# Side-chain swaps in a minibinder against YajC

The target was the preprotein translocase subunit YajC from Bacteroidota.

Target sequence: MKNLLLLLFILFLSFKTFAQQTDQEGIKQTINTLFDAMRKGDSTLLRSTFAKDIVFQSIANKKNGSVALVTENANDFIKQIGTPHKEVYDEQIVYSDIKIDGDLASVWAPYKFYLGKTFSHCGVDVFQLLKNKDGWKIIYIVDTRRKDNCI

Starting binder sequence: DDEDDEEEVRRMKNIYQILRQILDQYIEENEDDLDPEEVEILYQLLRLYLNYFTDFDFIPYPL

Predicted starting complex, target first:
């Protein structure tokens, strides 16, 4: 009786640890799939990473030194990725921070963007994700963009 | 005037996509006459040209 209860408790603790590791892996899988879809020009694969009502924004710099928050249409982004283009869209990120609260995740990811092998720009991508029955989906993206002072 | 800023960025991205597709076709049709450095210069010139006509430091790529 005591040995069976201890075994069941150990198995219960093991399931909790596995579920937590699986969430972090699932979050990275979704974001890695987004950038793989961009490299391949695969709009169907790209769309599979987005929630239906994703909000997509950029912090854009004006030449006069001011900044603007620009809301972009996610369907236009998906179409741009899926439209044939010779230059490979290669965005490389670092997972600097991943925060998880149940079905919510937040990711802080410095990036460098390459057109083929040629450096284009860098900044930080911020992702918010929701876990639903289909897995982790991106519900919000905002980025900064600059040509120097990369991480 | 946030709506004007978003419309300008969207318009410039649309123009860029059209011109980039034309440039892609030209490069494909003239592959024997262009080396990789010349191709990269053509893409850079297109991007610099469009950046001149906007109030933004225009970076036309998706992310």
């Amino acid at each position: 009786m005591k040995n069976l209860l201890l075994l069941l408790f150990i198995l219960f603790l093991s399931f909790k640890t596995f579920a937590q590791q699986t969430d972090q892996e699932g979050i990275k899988q979704t974001i890695n799939t987004l950038f793989d879809a961009m490299r391949k020009g695969d709009s169907t694969l790209l769309r599979s990473t987005f929630a239906k009502d994703i909000v997509f924004q950029s912090i854009a710099n004006k030449k006069n030194g001011s900044v603007a928050l620009v809301t972009e249409n996610a369907n236009d982004f998906i179409k741009q990725i899926g439209t044939p283009h010779k230059e490979v869209y290669d965005e490389q990120i670092v997972y600097s921070d991943i925060k998880i609260d149940g079905d919510l995740a937040s990711v802080w990811a410095p990036y460098k963007f390459y057109l083929g092998k040629t450096f284009s720009h860098c900044g930080v991508d911020v992702f918010q994700l929701l876990k639903n029955k289909d897995g982790w989906k991106i519900i919000y993206i905002v980025d900064t963009r600059r040509k120097d002072n990369c991480i | 005037d946030d709506e004007d800023d978003e419309e300008e960025v969207r318009r410039m991205k649309n123009i860029y996509q059209i011109l980039r597709q034309i440039l892609d076709q030209y490069i494909e049709e003239n592959e024997d006459d262009l080396d990789p450095e010349e191709v990269e210069i053509l893409y850079q010139l297109l991007r610099l040209y469009l950046n001149y006509f906007t109030d933004f430091d225009f970076i036309p790529y998706p992310l």

All structures and effects described here were computed, not measured by experiment.

## P to V at position 62

The first mutant replaced P62, a residue of the binder's tail loop that rested against target F77, Q80, I81 and Y89. The predicted effect was to weaken binding, so the starting sequence remained the working design. No reliable bound structure emerged, though the rigid proline ring may have helped fit the starting tail to this largely hydrophobic patch.

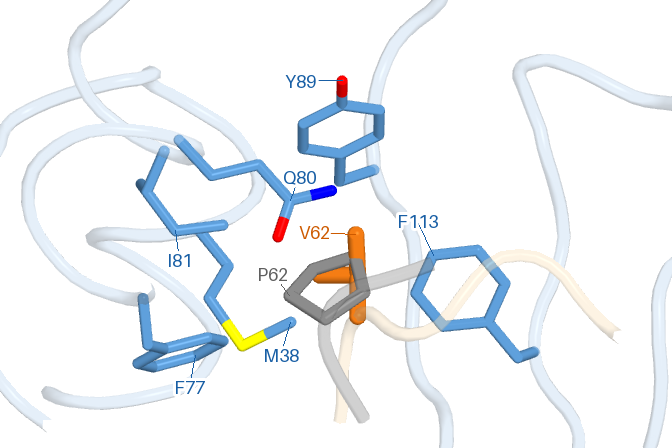
P to V at position 62, with the old side chain gray, the new one orange, and target residues including F77, Q80, I81 and Y89 blue. Only one of the repeated predictions is pictured each time, with dashes for its possible hydrogen bonds; only those that persist from model to model count as bonds in the text.

## Y to K at position 16 and R to L at position 47

Y16, in the binder's first helix, grazed target E87, while R47, in its second, formed a salt bridge with E87 and leaned on target L115. Under these swaps, predicted binding was worse, and neither was kept. The mutant could not be placed confidently. Losing the salt bridge was a plausible cause, but the swaps were not tested separately.

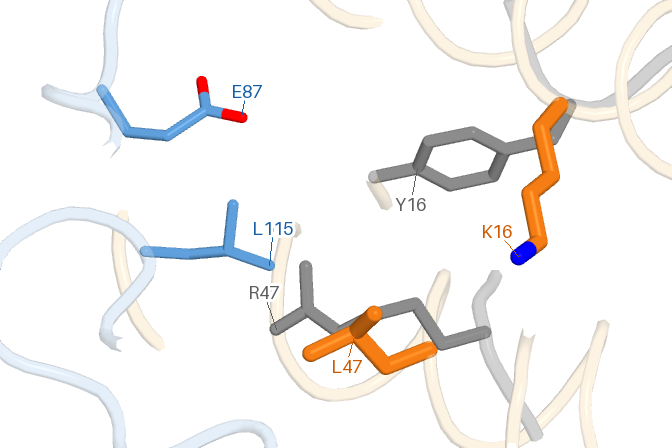
Y to K at position 16 and R to L at position 47, with target E87 and L115.

## D to G at position 55 and D to E at position 57

Binder loop residues D55 and D57 made backbone-to-backbone hydrogen bonds with target K63 and N61, respectively. With these swaps, the binder was expected to bind less avidly, and both were dropped. Its position on the target was uncertain. Backbone bonds need no particular side chain, but glycine may have made the loop too flexible to hold them.

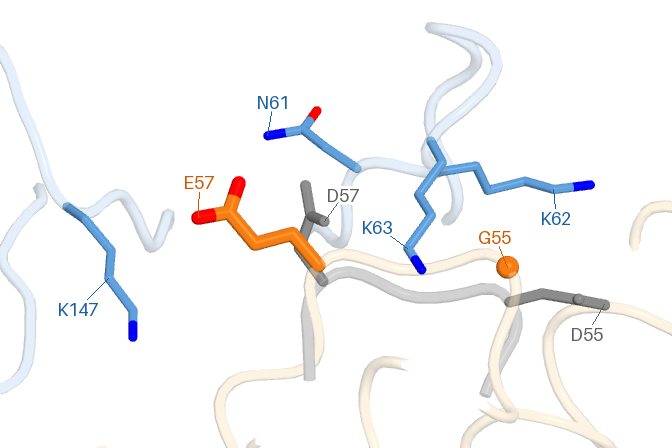
D to G at position 55 and D to E at position 57, with target N61, K62 and K63.

## F to L at position 56

Binder F56, in the same loop, lay against target A60, K62 and A68. In the predictions, leucine appeared to compromise binding, so phenylalanine stayed. No dependable complex was obtained. Leucine is also hydrophobic, which suggested that the broad, flat ring mattered for covering these target strands.

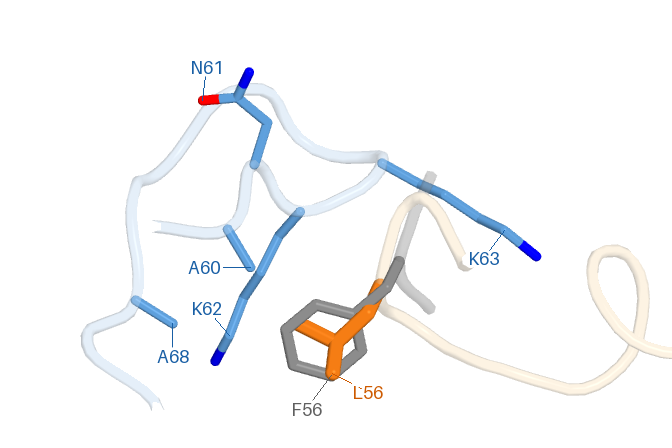
F to L at position 56, with target A60, K62 and A68.

## F to L at position 53 and Y to V at position 61

Binder F53, in the second helix, had no persistent target contact. Y61, in the tail, nestled against target F113, L115, S120 and H121, and its backbone hydrogen-bonded to target R145. The modelled interface after these swaps was plausibly more stable, and the mutant became the working design.

L53 still had no lasting contact, and V61 only brushed target F113, S120, H121 and R145. Binder I59 and P60 also lost their backbone hydrogen bonds to the target. These contacts did not explain the gain, and neither swap could be credited alone.

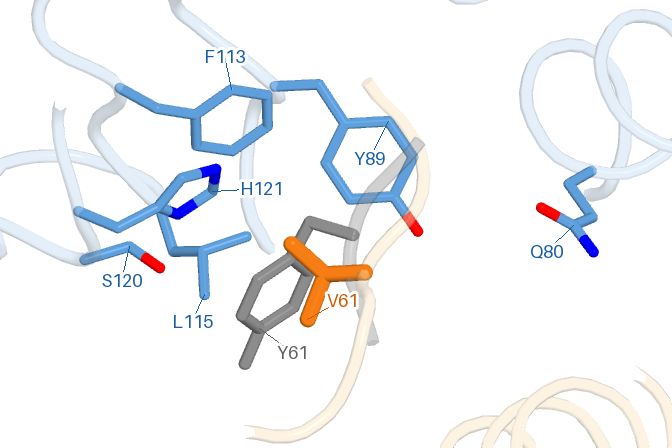
Y to V at position 61, with target F113, L115, S120 and H121.

## L to I at position 63

The binder's last residue, L63, now sat against target F77. The swap was predicted to leave binding about as it was, and it was not adopted. I63 touched target F56 and F77, while binder I27 gained contact with target K86. This aromatic patch seemed to accept either hydrophobic isomer.

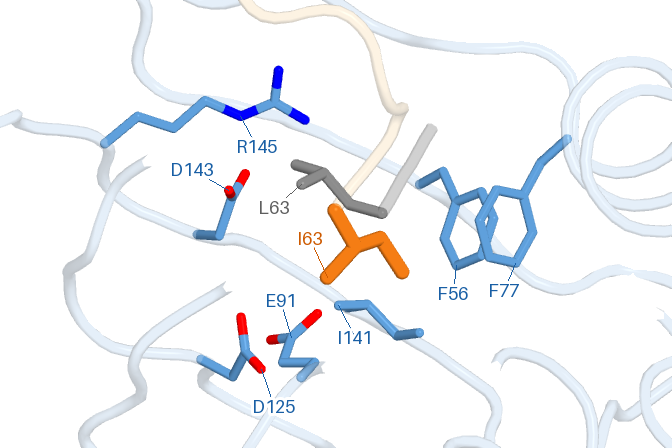
L to I at position 63, with target F56, F77 and I141.

## D to Q at position 24 and E to Y at position 28

In the binder's first helix, D24 lay against target K86 and hydrogen-bonded to its backbone, whereas E28 only skimmed that lysine. Under these swaps, computed binding was far worse, and both were discarded. No trustworthy placement was found. Removing negative charge beside a lysine, or disturbing the hydrogen bond, could have been responsible.

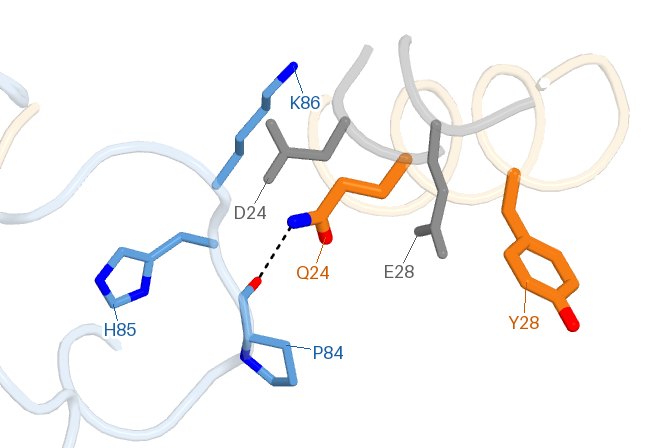
D to Q at position 24 and E to Y at position 28, with target P84, H85 and K86.

## F to Y at position 58 and P to T at position 62

In the binder's tail, F58 grazed target K147, and P62 contacted target Q80, I81 and Y89. With these swaps, the binder was expected to bind much as before, so the working design stood. Y58 remained at the fringe of K147, while T62 lay against target R145 and hydrogen-bonded to it. That bond may have offset the loss of proline, although the earlier valine mutant had a different background.

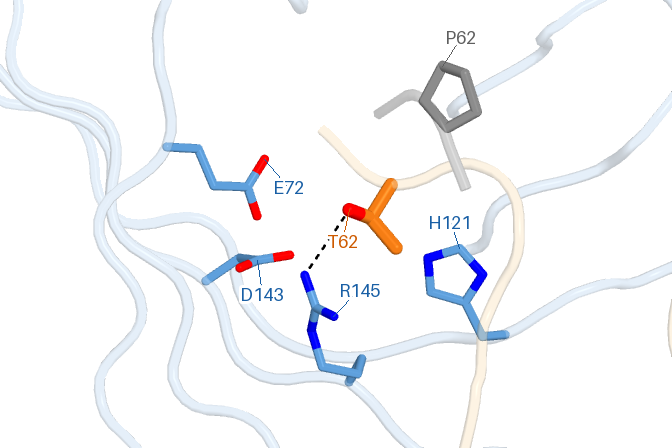
P to T at position 62, with the old binder overlaid on the new pose beside target E72, H121, D143 and R145.

## D to N at position 5 and D to Q at position 57

Binder D5, in the first helix, formed a salt bridge with target K62 and touched A68. Binder D57 met target N61 through packing and a backbone hydrogen bond. In the calculations, the swaps appeared neutral, and neither was retained.

N5 hydrogen-bonded to K62, while Q57 kept the backbone bond and lay along target N61, K62 and K63. Binder F58 and P60 gained contact with target H121 and R145, respectively. The added packing perhaps balanced the lost salt bridge.

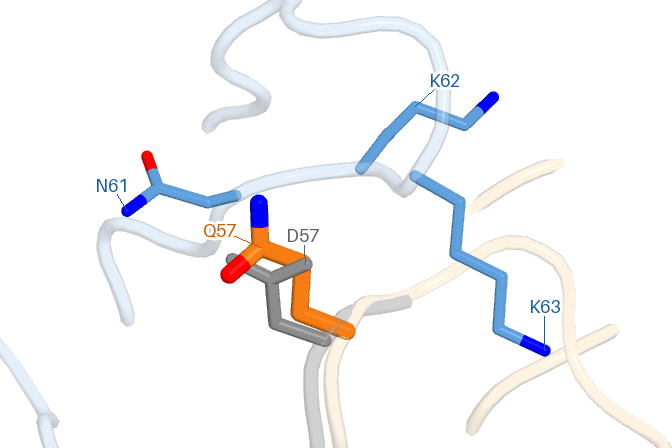
D to Q at position 57, with target N61, K62 and K63.

## Y to F at position 16 and I to Y at position 59

Binder Y16 lightly touched target E87, and I59, in the tail, had no consistent partner. The predicted interface after these swaps was plausibly more stable, and both entered the working design.

F16 just reached target Q80, while Y59 settled against target H121, R145 and K147. The backbones of binder F56 and P60 gained hydrogen bonds to target K63 and Q80, and binder I27 met target K86. Aromatic rings pair well with histidine and positively charged side chains, making Y59 a plausible contributor, though its effect was not isolated.

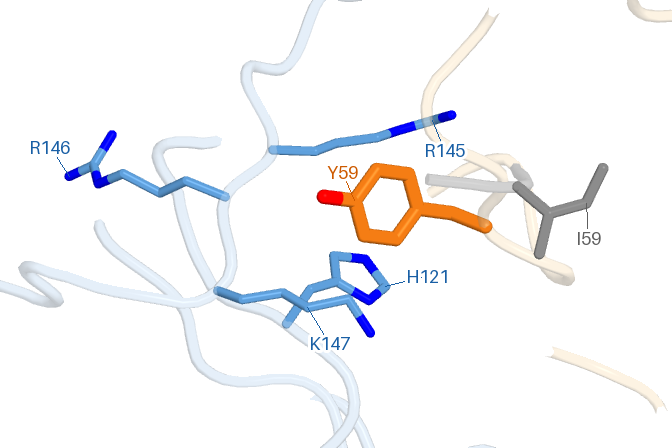
I to Y at position 59, with target H121, R145 and K147.

## K to R at position 13

K13, in the binder's first helix, formed a salt bridge with target E72. The computed effect of arginine was to strengthen binding, and it was carried forward. R13 kept the bridge despite lying near the positive target R145. Binder V61 gained contact with target F77, and binder L63 with target I141. Arginine's broader charged group may have engaged E72 in a way that seated the tail better.

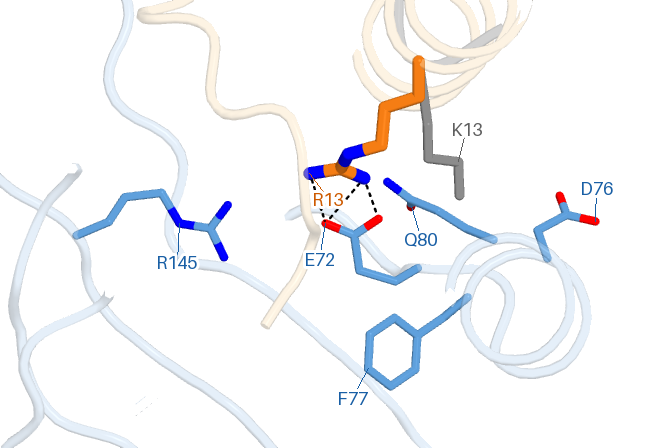
K to R at position 13, with target E72, F77 and R145.

## D to E at position 24 and F to V at position 56

Binder D24 hydrogen-bonded to the backbone of target K86. Binder F56 covered target A60, K62 and A68, with a backbone bond to K63. Under these swaps, predicted binding was far worse, and the working design was unchanged. No convincing complex emerged. Glutamate preserved charge but added length, and valine removed the ring, so either could have spoiled a close fit.

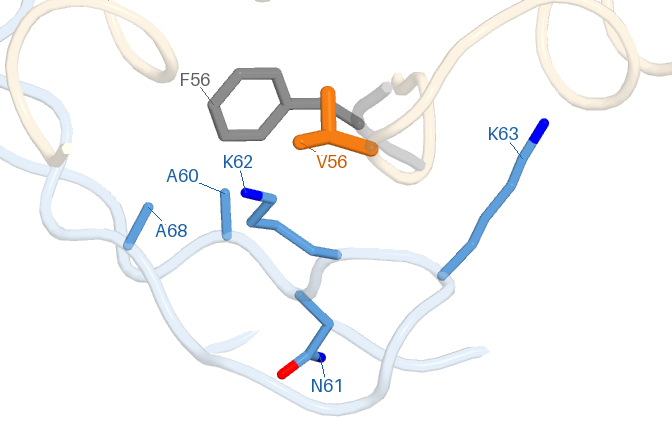
F to V at position 56, with target A60, K62, K63 and A68.

## E to D at position 40 and R to I at position 47

In the binder's second helix, E40 touched and hydrogen-bonded to target T118, near the similarly charged E87. Binder R47 paired with target E87 and contacted L115. With these swaps, the binder was expected to bind far less avidly, and both were rejected.

D40 lost T118 but remained near E87, and I47 merely brushed L115. Binder Q44 picked up T118, and binder V61 gained a backbone bond to target R145. These gains apparently could not replace the lost hydrogen bond and salt bridge.

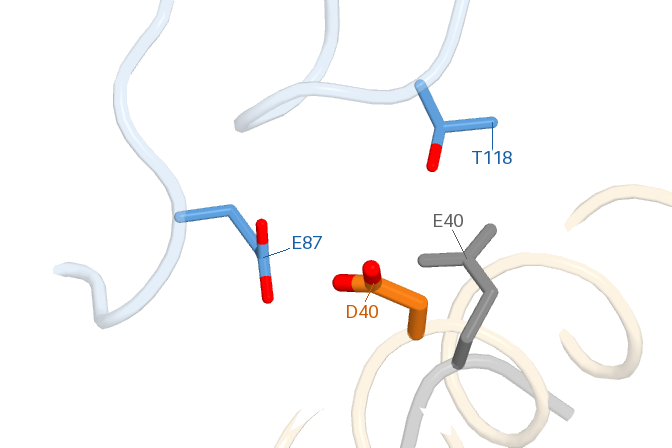
E to D at position 40, with target E87 and T118.

## R to E at position 10

R10, in the binder's first helix, made no sustained contact with the target. In the predictions, reversing its charge appeared to compromise binding severely, so arginine stayed. E10 lay near target D76, binder I27 lost target K86, and binder E40 lost its hydrogen bond to target T118. Repulsion from D76 may have shifted the helices.

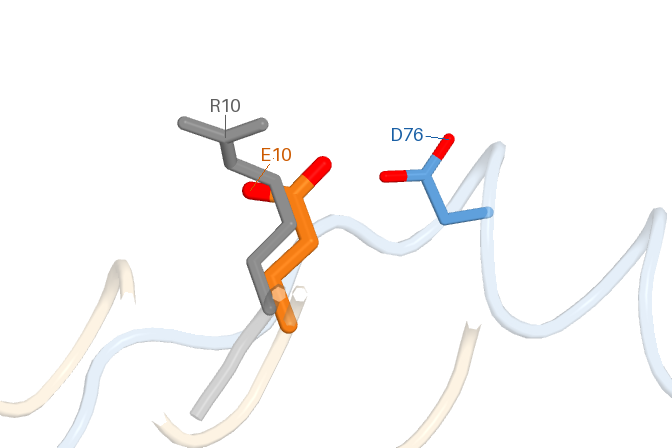
R to E at position 10, with target D76.

## E to Q at position 28 and L to K at position 63

Binder E28 skimmed target K86, while binder L63 was by now tucked among target L34, F35, F56, F77 and I141. The modelled interface after these swaps was plausibly less stable, and neither was kept.

Q28 still skimmed K86. K63 formed salt bridges with target E91, D125 and D143, made a backbone bond to H121, and touched target M38, F56 and F77. The new bridges may not have repaid the cost of stripping water from the charges and giving up leucine's hydrophobic fit, though Q28 could also have contributed.

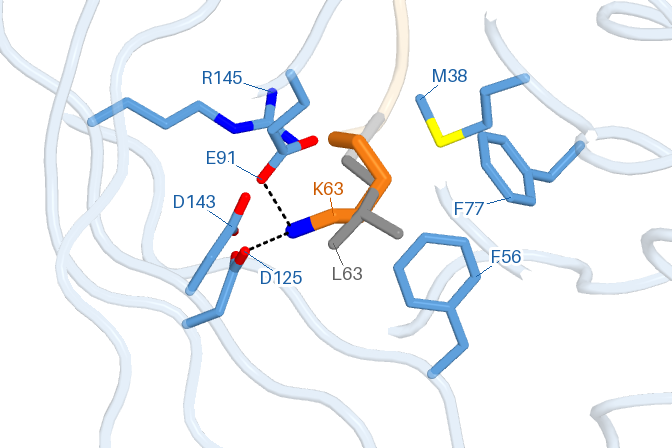
L to K at position 63, with target F56, F77, E91, D125 and D143.

## E to R at position 28 and Y to W at position 43

Binder E28 lay at the edge of target K86, and Y43, in the binder's second helix, rested on target E87. Under these swaps, computed binding was far worse, and both were set aside. The bound arrangement was unresolved. Arginine might have repelled K86, or the bulkier tryptophan might have crowded E87.

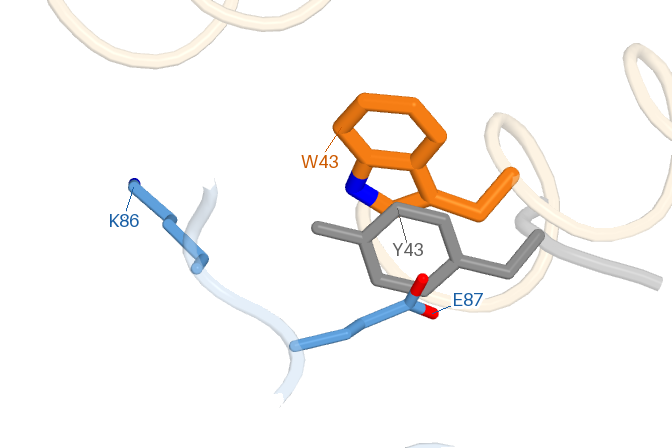
Y to W at position 43, with target K86 and E87.

## The final design and what the target wants

The best design combined K to R at position 13, Y to F at position 16, F to L at position 53, I to Y at position 59 and Y to V at position 61. It was predicted to bind far better than the start, with a confidently modelled interface.

Final binder sequence: DDEDDEEEVRRMRNIFQILRQILDQYIEENEDDLDPEEVEILYQLLRLYLNYLTDFDFYPVPL

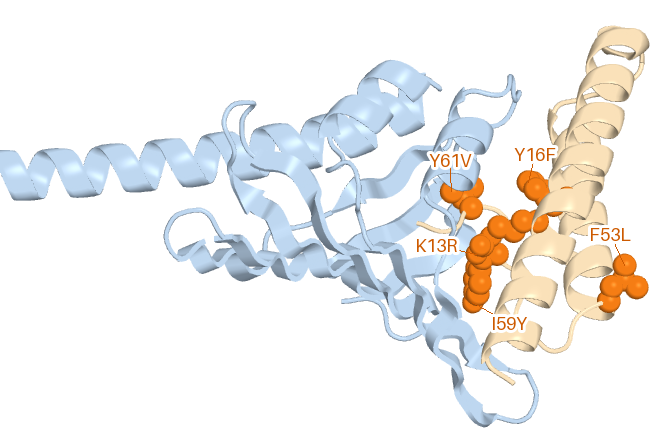
The whole final complex, with the target pale blue, the binder pale orange and the side chains that differ from the start as orange spheres.

The predictions favored a binder tail with backbone hydrogen bonds to target N61 and K63, phenylalanine at position 56, and a hydrophobic residue at 63 against target F56 and F77. Tyrosine at 59 and valine at 61 each arrived in a favorable pair of swaps. Position 62 suited proline and, in one paired mutant, tolerated threonine.

On the binder's helices, the predictions favored arginine at 13 and 47, facing target E72 and E87, and at 10, where glutamate lay near target D76. They also supported keeping binder D24 against target K86, binder E40 against target T118 and binder Y43 against target E87, although the evidence for these and for R47 came from paired swaps.

The changes to avoid were a negative charge at 10, a smaller aliphatic residue at 56 and, less certainly, a hydrophobic residue at 47 or lysine at 63, even when that lysine offered new salt bridges.